Nanobody mutations against a GIY-YIG domain-containing protein

The target is a GIY-YIG domain-containing protein from Alphaproteobacteria.

Target sequence: MSRRFPFIAVYMMSSRPGGPLYTGVTADLNRRIYEHQSGLADGFTRKYNCKMLVWYEMHDLMGAAIQREKRIKKYPRRWKVNLIEAMNPEWRDLSETLWHN

Starting nanobody, numbered sequentially along the chain: DVQLVESGGGLVQPGGSLRLSCAASGRTFSTLTSGWFRQAPGKEREFIGAIFARSGRTYYALSEKGRFTISRDNSKNTLYLQMNSLRPEDTAVYYCAATRRDGVIGSNLYDYWGQGTLVTVSS

In silico complex, binder last:
Amino acid sequence: MSRRFPFIAVYMMSSRPGGPLYTGVTADLNRRIYEHQSGLADGFTRKYNCKMLVWYEMHDLMGAAIQREKRIKKYPRRWKVNLIEAMNPEWRDLSETLWHN
Amino acid sequence: DVQLVESGGGLVQPGGSLRLSCAASGRTFSTLTSGWFRQAPGKEREFIGAIFARSGRTYYALSEKGRFTISRDNSKNTLYLQMNSLRPEDTAVYYCAATRRDGVIGSNLYDYWGQGTLVTVSS
């Protein structure tokens, strides 16, 4: 549990623009992205090499983030792509600009 | 009914510092999740970071090693962007943005926008 600066987020990872999408939720986005990029995370992202952060949304409360993640996981792929492209139309790796503080 | 007006832009030498201000009317920043964007000529608009309305926690999308700091002064109803160690690539129009939604920060959630203030970093 973060005591000072929680980095609670709902996020999506992919391997390439238009590629397979992984949806997750975390209390510490910076640490979680590191785990995905280092191959330490489970299942889908390791199998499909999903190391690019293509979308995220910060939340002040973990409960709200969990409910949002559950909803997004049930979206059709087109709706997930709409979220990505509203924020990140070129599907750039957003982890390169994340703040550490 | 929320209006945002940025100020403090101008010409600054590389290595210099500049503090941008964003004055709000219509609502107080304590009820607005708010933040800063910038857009350099010919580039897409870039999210810098934001501050939650109630908690006051800040989040930054730019990994600038702490060169940029967002703060607010509720008594003056003003949001700030402190920029240090400026470089020519920081040249851009800087925008203040806000939303009445609390508890969520994203780059595309903002309903209210200022007109922008130009920062030019040149030797």
């Amino acid at each position: 549990m973060s005591r000072r600066f929680p980095f609670i987020a709902v996020y999506m990872m992919s391997s390439r623009p238009g590629g397979p999408l992984y949806t997750g939720v975390t209390a510490d986005l910076n640490r979680r992205i590191y785990e995905h990029q280092s191959g330490l995370a489970d299942g889908f992202t390791r199998k499909y090499n999903c190391k690019m952060l293509v979308w995220y949304e910060m939340h002040d409360l973990m409960g709200a983030a969990i409910q949002r993640e559950k909803r997004i996981k049930k979206y059709p792929r087109r709706w997930k792509v709409n979220l990505i492209e509203a924020m990140n139309p070129e599907w750039r790796d957003l982890s390169e600009t994340l703040w550490h503080n | 009914d929320v209006q945002l007006v940025e100020s403090g832009g101008g010409l600054v030498q590389p290595g210099g510092s500049l503090r941008l201000s964003c004055a709000a009317s219509g609502r107080t920043f304590s009820t607005l999740t708010s933040g800063w964007f910038r857009q350099a000529p010919g580039k897409e608009r870039e999210f810098i970071g934001a501050i939650f309305a109630r908690s006051g926690r800040t989040y930054y999308a730019l990994s600038e090693k702490g060169r940029f700091t967002i703060s607010r002064d509720n008594s003056k109803n003003t949001l700030y962007l402190q920029m240090n160690s400026l470089r020519p690539e920081d040249t851009a129009v800087y925008y203040c943005a806000a939303t009445r939604r609390d508890g969520v920060i994203g780059s595309n959630l903002y309903d209210y926008w200022g007109q922008g203030t130009l920062v030019t970093v040149s030797s």

All structures and binding outcomes here are computed predictions, not measurements.

1. F52K/S55D/Y59F/V104I is predicted to bind far less strongly than the incumbent, the starting design. In the incumbent's CDR2, F52 rests against target M58, H59 and D60, S55 hydrogen-bonds to target D60, and Y59 to the backbone of target P6. The variant cannot be placed reliably. Aspartate at binder position 55 may repel target D60, and F59 lacks tyrosine's hydroxyl, but neither effect is isolated.

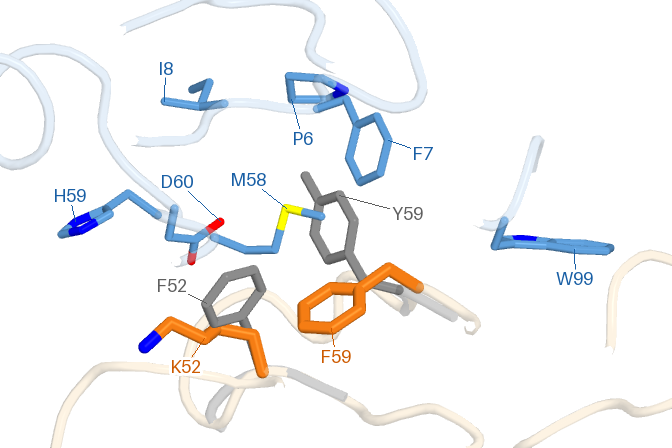
Y59F and F52K on the earlier pose near target P6, F7, M58 and D60, with old side chains gray, new ones orange and target residues blue. In every panel, a dashed line is a polar contact in that particular model; the description keeps to bonds found in a majority of the models.

2. Incorporating Y59D/G103E/S107Y is expected to reduce affinity sharply. Binder Y59 covers target P6, F7 and M58, while in CDR3, G103 forms a backbone hydrogen bond with target D60 and S107 meets target M87. No dependable pose emerges. Placing acids beside a nonpolar patch and near target D60 is a plausible cause.

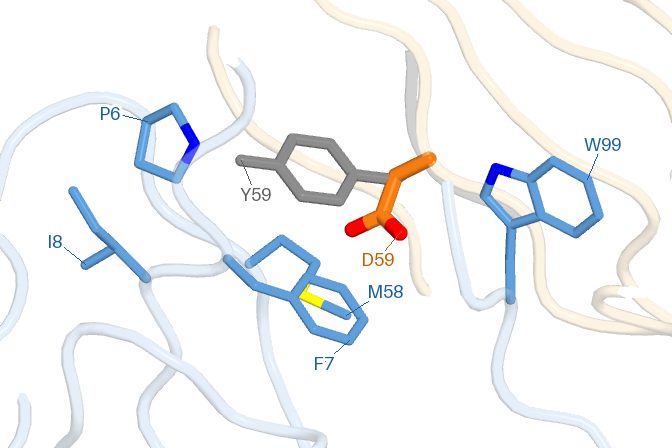
Y59D on the earlier pose, with target P6, F7, M58 and W99.

3. Prediction places D102S/V104L/N108Q below the incumbent. Binder D102 sits near the like charge of target D60, V104 lies against target E57 and H59, and N108 against target A86. Removing the charge might seem helpful, but the variant's placement is uncertain and the old contacts do not explain the loss.

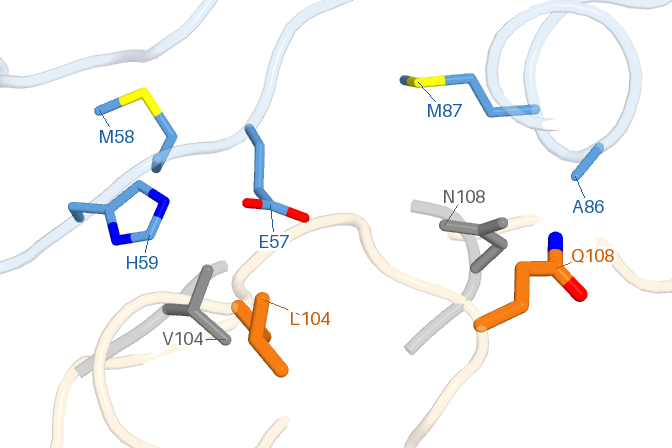
V104L and N108Q with target E57, H59, A86 and M87.

4. The F52H/R57E/I105W variant is modelled as binding much more weakly than the incumbent. Binder R57 forms a salt bridge with target D60, and I105 lies against target M58, hydrogen-bonding backbone to backbone. With no trustworthy new pose, the causes are inferred: charge reversal would turn attraction into repulsion, and tryptophan may crowd the paired backbones.

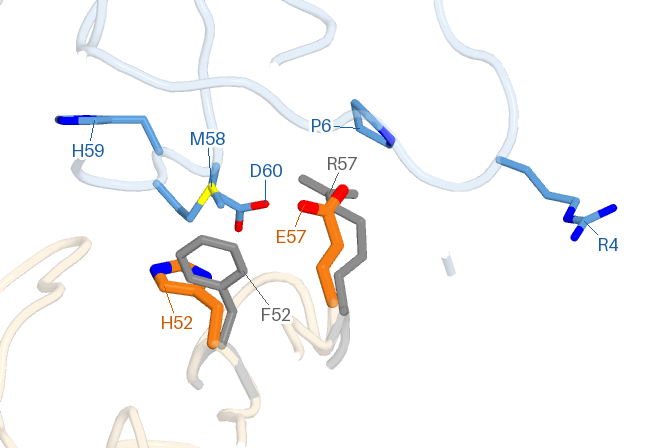
R57E and F52H on the earlier pose, with target R4, M58, H59 and D60.

5. Introducing S55G/R57L/G103A/V104D greatly lowers predicted affinity. It removes the binder hydroxyl and guanidinium that hold target D60, and puts an acid where V104 meets target E57. The complex is too uncertain to read, but lost polar partners and added repulsion would both suit this acidic stretch poorly.

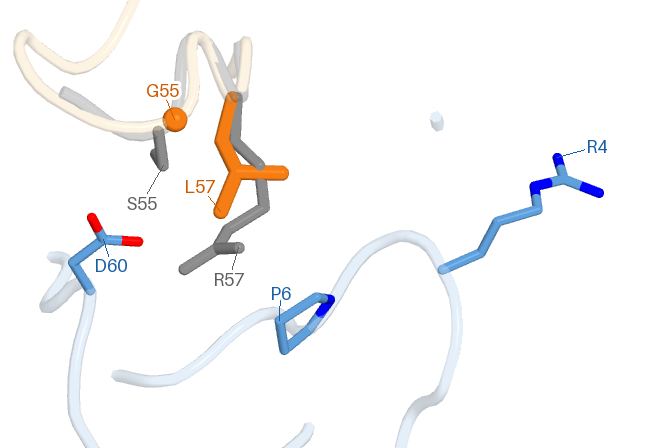
R57L and S55G on the earlier pose, with target R4, P6 and D60.

6. Computed binding puts T33S/Y59S/V104I above the incumbent, and all three mutations carry forward. Binder position 33, in CDR1, has no persistent contact before or after. S59 keeps target M58 but gives up tyrosine's contacts with target P6 and F7. The pose shifts, and I104 lies against target M58 with a backbone hydrogen bond, where valine met target E57 and H59. Binder D102 gains a hydrogen bond to target H59, and the S55 backbone gains one to target D60. Binder E44 leaves the like charge of target E90, while binder L62 and G103 lose backbone bonds to target T97 and D60, respectively. The gain may come from this rearranged hold, though no single mutation can be credited.

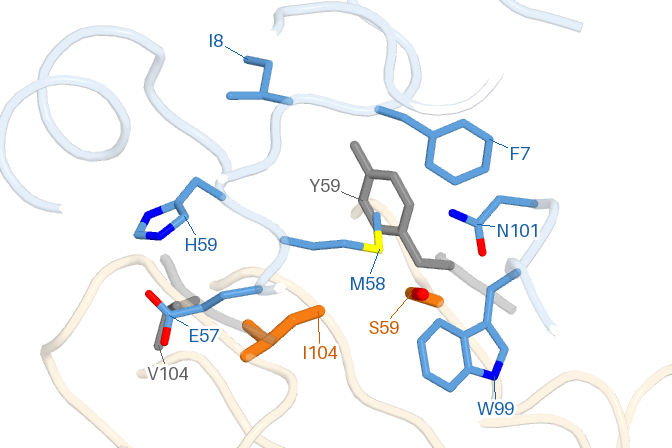
Y59S and V104I with target F7, E57, M58 and H59.

7. D102N/I105V/S107P is predicted to bind far less strongly than the new incumbent. There, binder D102 hydrogen-bonds to target H59 and the backbone of target D60 and L61. Binder I105 contacts target Y56, E57, M58 and W99, while S107 has no lasting partner. The variant finds no reliable pose. Asparagine may be a poorer acceptor for backbone NH groups than aspartate, although this trial alone cannot separate the mutations.

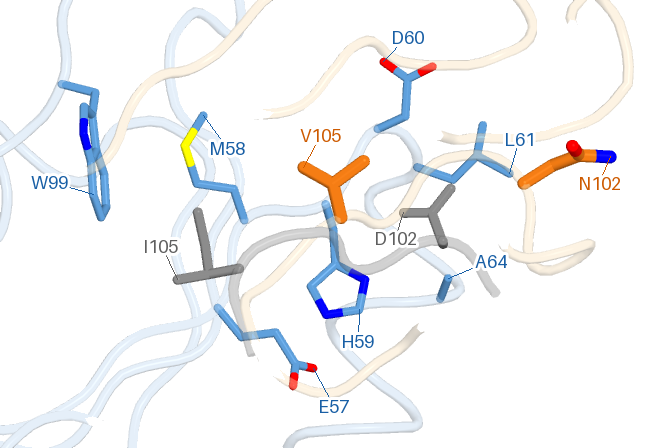
I105V and D102N on the earlier pose, with target M58, H59, D60 and L61.

8. Incorporating S59V/G103A/I104Y/L109I is expected to cut affinity substantially. Binder V59 meets target F7 instead of M58, and A103 remains as loosely engaged as glycine. Y104 only grazes target M58, without the backbone bond, and I109 retains little of leucine's contact with target E57. Loosening this central stretch probably outweighs a new contact between binder Y60 and target H100.

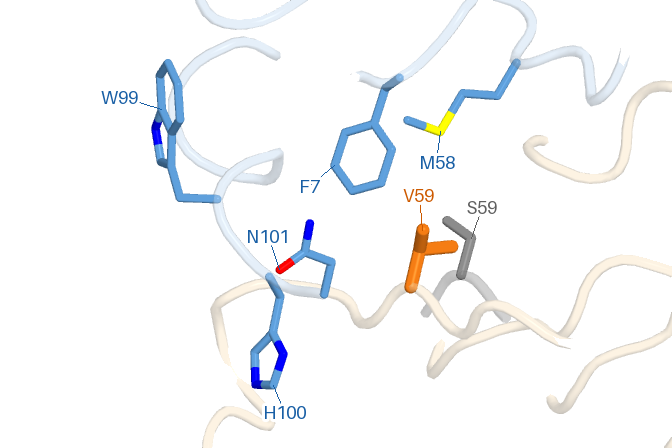
S59V with target F7, M58, W99 and H100.

9. Modelling ranks F52I/R54L/I104Y/I105Y far below the incumbent. In a shifted pose, binder I52 and Y104 keep their predecessors' contacts, and L54 settles against target F5 and D60. However, Y105 merely brushes target E57 and R68, abandoning isoleucine's seat on target Y56, M58 and W99, and binder R57 loses its salt bridge. Tyrosine may be too large for that seat.

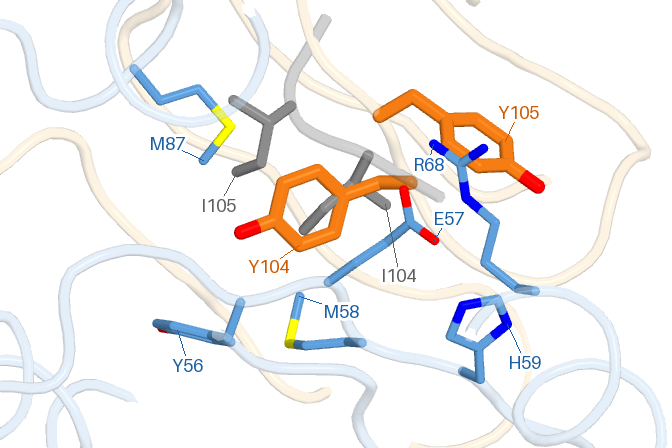
I105Y and I104Y with target Y56, E57, M58 and R68, the old binder laid onto the new pose.

10. The R57I/T58H/D102Q variant has much weaker computed binding than the incumbent. Binder R57 bridges to target D60 and hydrogen-bonds to the backbone of target P6, and an isoleucine side chain can do neither. Binder T58 hardly reaches target N101. No credible pose results, but the longer, neutral Q102 could also misalign the bonds to target H59, D60 and L61.

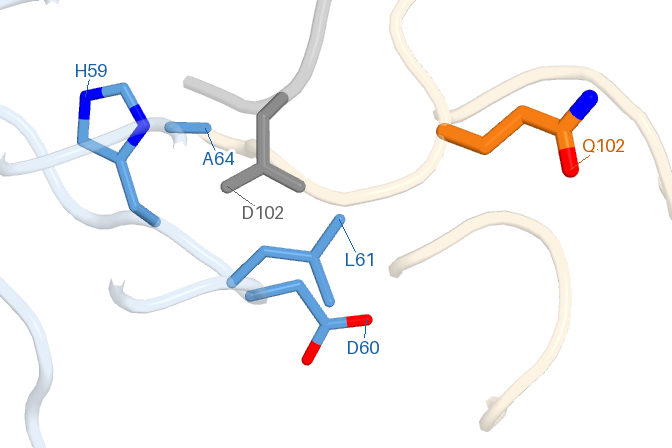
D102Q on the earlier pose, with target H59, D60, L61 and A64.

11. Introducing R57K/D102N/I105V is predicted to reduce affinity greatly. The mutations are conservative, yet the variant cannot be positioned with confidence. Lysine keeps the charge of binder R57 without its planar array of donors, and asparagine keeps the shape of D102 without its charge. The site around target D60 may require both geometry and charge.

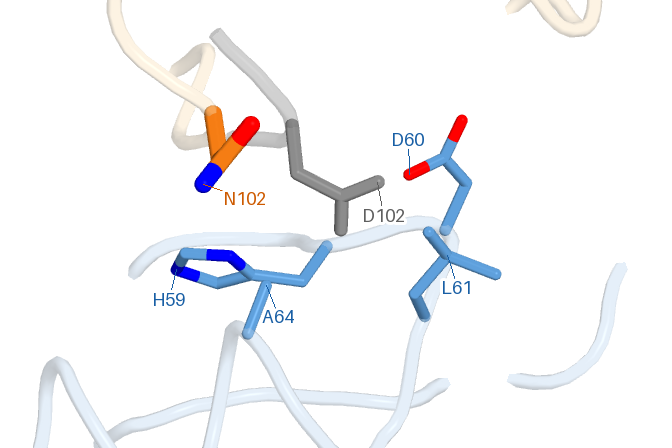
D102N with target H59, D60, L61 and A64.

12. Prediction places F52N/T58Y/D102Q/I105R well below the incumbent. Binder F52 and I105 both offer nonpolar surface to target M58, and both become polar, while D102 loses its carboxylate. The new contacts are unresolved, so poorer packing and disrupted hydrogen bonds are likely but unconfirmed causes.

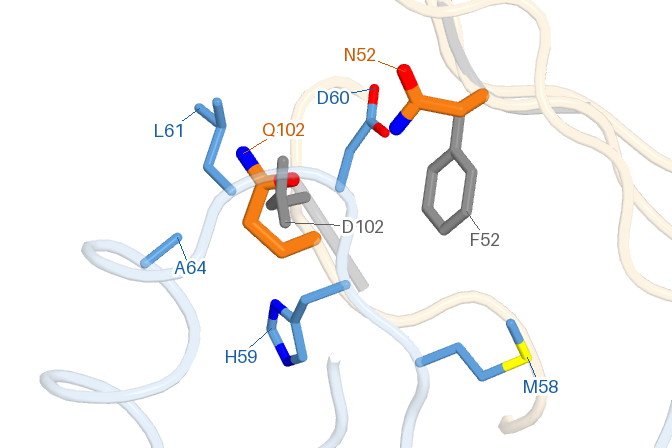
D102Q and F52N on the earlier pose, with target M58, H59, D60 and L61.

13. F52L/T58S/N108R is modelled as binding less strongly than the incumbent. Binder L52 still covers target M58, H59 and D60, S58 gains hydrogen bonds to target N101, and position 108 trades a faint contact with target L83 for one with A86. The pose shifts, drawing binder R54 against target D60 but breaking the R57 salt bridge and parting binder L109 from target E57. Those losses may outweigh the new bonds.

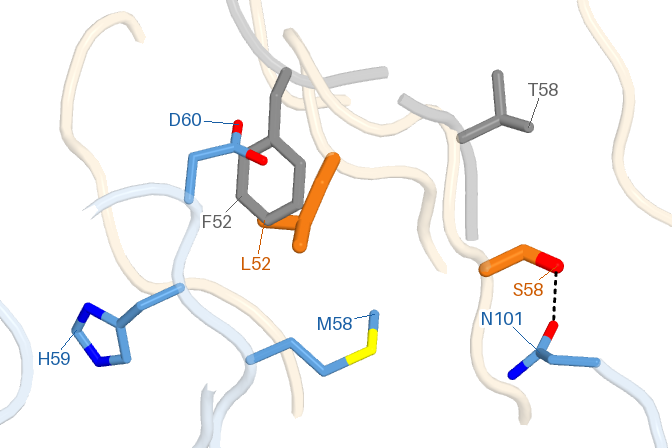
F52L and T58S with target M58, H59, D60 and N101.

14. Incorporating T58Y/G103L/L109R sharply reduces predicted affinity. Binder G103 skims target E57, M58 and H59, and L109 leans on target E57. Arginine could in principle pair with that glutamate, but no dependable pose supports this. Replacing glycine may restrict the CDR3 conformation that positions D102 and I104.

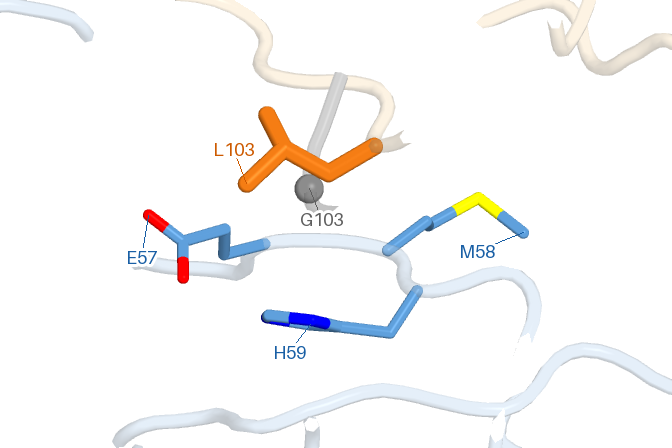
G103L with target E57, M58 and H59.

15. Computed binding puts S59Y/I104L/I105L below the incumbent. The restored binder Y59 reaches beyond target M58 to F7, W99 and H100, and L104 preserves the backbone bond to target M58. L105, however, keeps only target E57, and binder D102 loses its hydrogen bonds to target H59 and the D60 backbone. Broader tyrosine contact apparently cannot offset a looser CDR3.

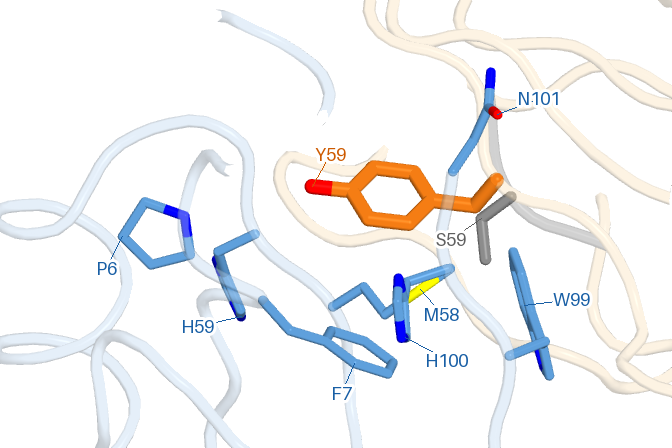
S59Y with target F7, M58, W99 and H100.

16. The S59G/I104T/N108F variant is predicted to bind far more weakly than the incumbent. Binder G59 scarcely meets target M58, F108 finds target W55, and T104 leaves target M58 for E57 and H59, hydrogen-bonding to the histidine. The pose shifts and the starting design's backbone bonds through binder G103 and I105 return, while D102 loses its bond to target H59. This seems to undo the rearrangement from trial 6.

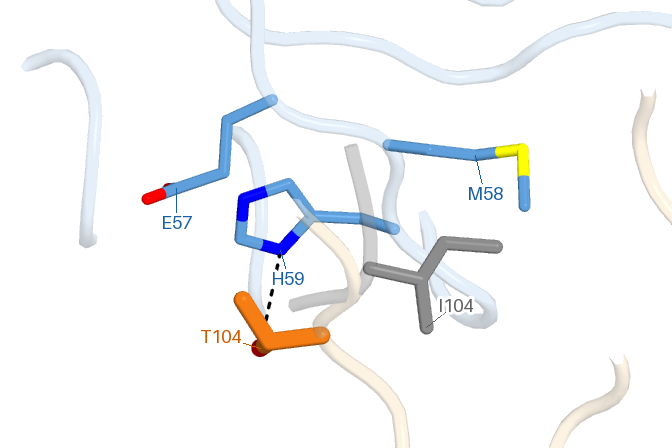
I104T with target E57, M58 and H59, the old binder laid onto the new pose.

17. Introducing S55E/G103K/I104W is expected to lower affinity greatly. Binder S55 holds target D60 through both backbone and side chain, and I104 fits against target M58. The variant has no reliable placement. Glutamate probably repels target D60, and the bulky CDR3 residues may obstruct the close approach of the backbones.

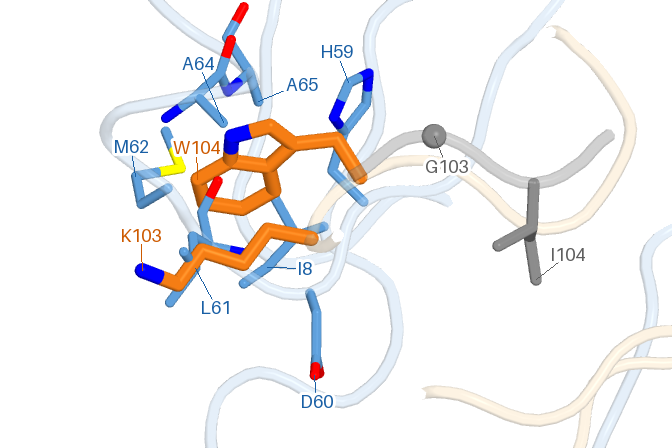
I104W and G103K on the earlier pose, with target H59, D60, L61 and M62.

18. Modelling ranks L32Y/T58A/I105V/S107P above the incumbent, and these mutations are kept. Binder Y32 and A58 make no persistent contact, and P107 lightly touches target A86 and M87. V105 retains target Y56, E57 and M58 and exchanges target W99 for M87. Binder S59, L62 and D102 lose packing against target M58, T97 and L61, respectively, so contacts do not readily explain the gain. Proline may stiffen CDR3. Since I105V/S107P also appears in trial 7, D102N becomes the likelier cause of that loss, although L32Y/T58A prevents a clean comparison.

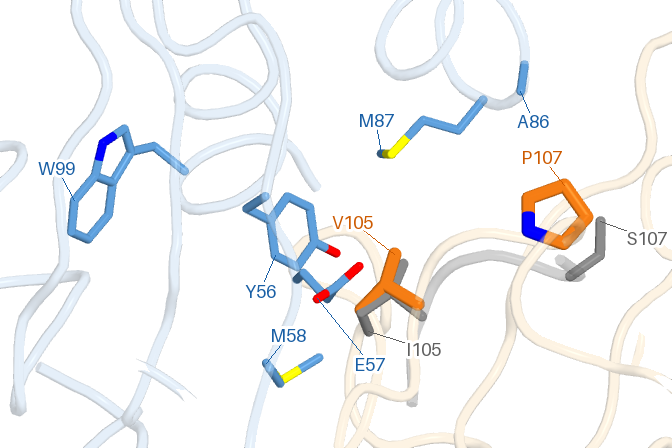
I105V and S107P with target Y56, E57, M58, A86 and M87.

The best design overall comes from trial 18 and carries L32Y/T33S/T58A/Y59S/V104I/I105V/S107P. Its predicted binding is far better than that of the start, with moderate confidence in the modelled interface.

Final sequence: DVQLVESGGGLVQPGGSLRLSCAASGRTFSTYSSGWFRQAPGKEREFIGAIFARSGRASYALSEKGRFTISRDNSKNTLYLQMNSLRPEDTAVYYCAATRRDGIVGPNLYDYWGQGTLVTVSS

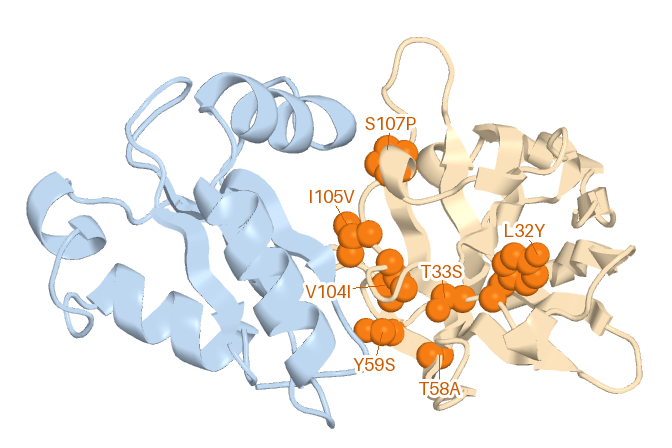
The final complex, with the target pale blue, the binder pale orange and side chains that differ from the start as orange spheres.

The predictions favor a binder that grips target Y56 through L61 with both CDR2 and CDR3. In CDR2, they favor an aromatic F52 over target M58, H59 and D60, with a small hydroxyl at 55 and arginine at 57 to engage target D60. Serine suffices at binder position 59. In CDR3, they favor aspartate at 102, which bonds to target H59 and the adjoining backbone despite the nearby like charge, followed by glycine at 103. Compact, beta-branched nonpolar residues come next: I104 pairs its backbone with target M58, and V105 sits among target Y56, E57, M58 and M87. Binder L109 adds contact with target E57, and framework L62 with target F7 and Y56.

The predictions disfavor acids at binder positions 55 and 57, replacement of F52, R57, D102 or G103, and aromatic or polar side chains at 104 and 105. Because every trial combines mutations, these preferences are inferences from recurring patterns.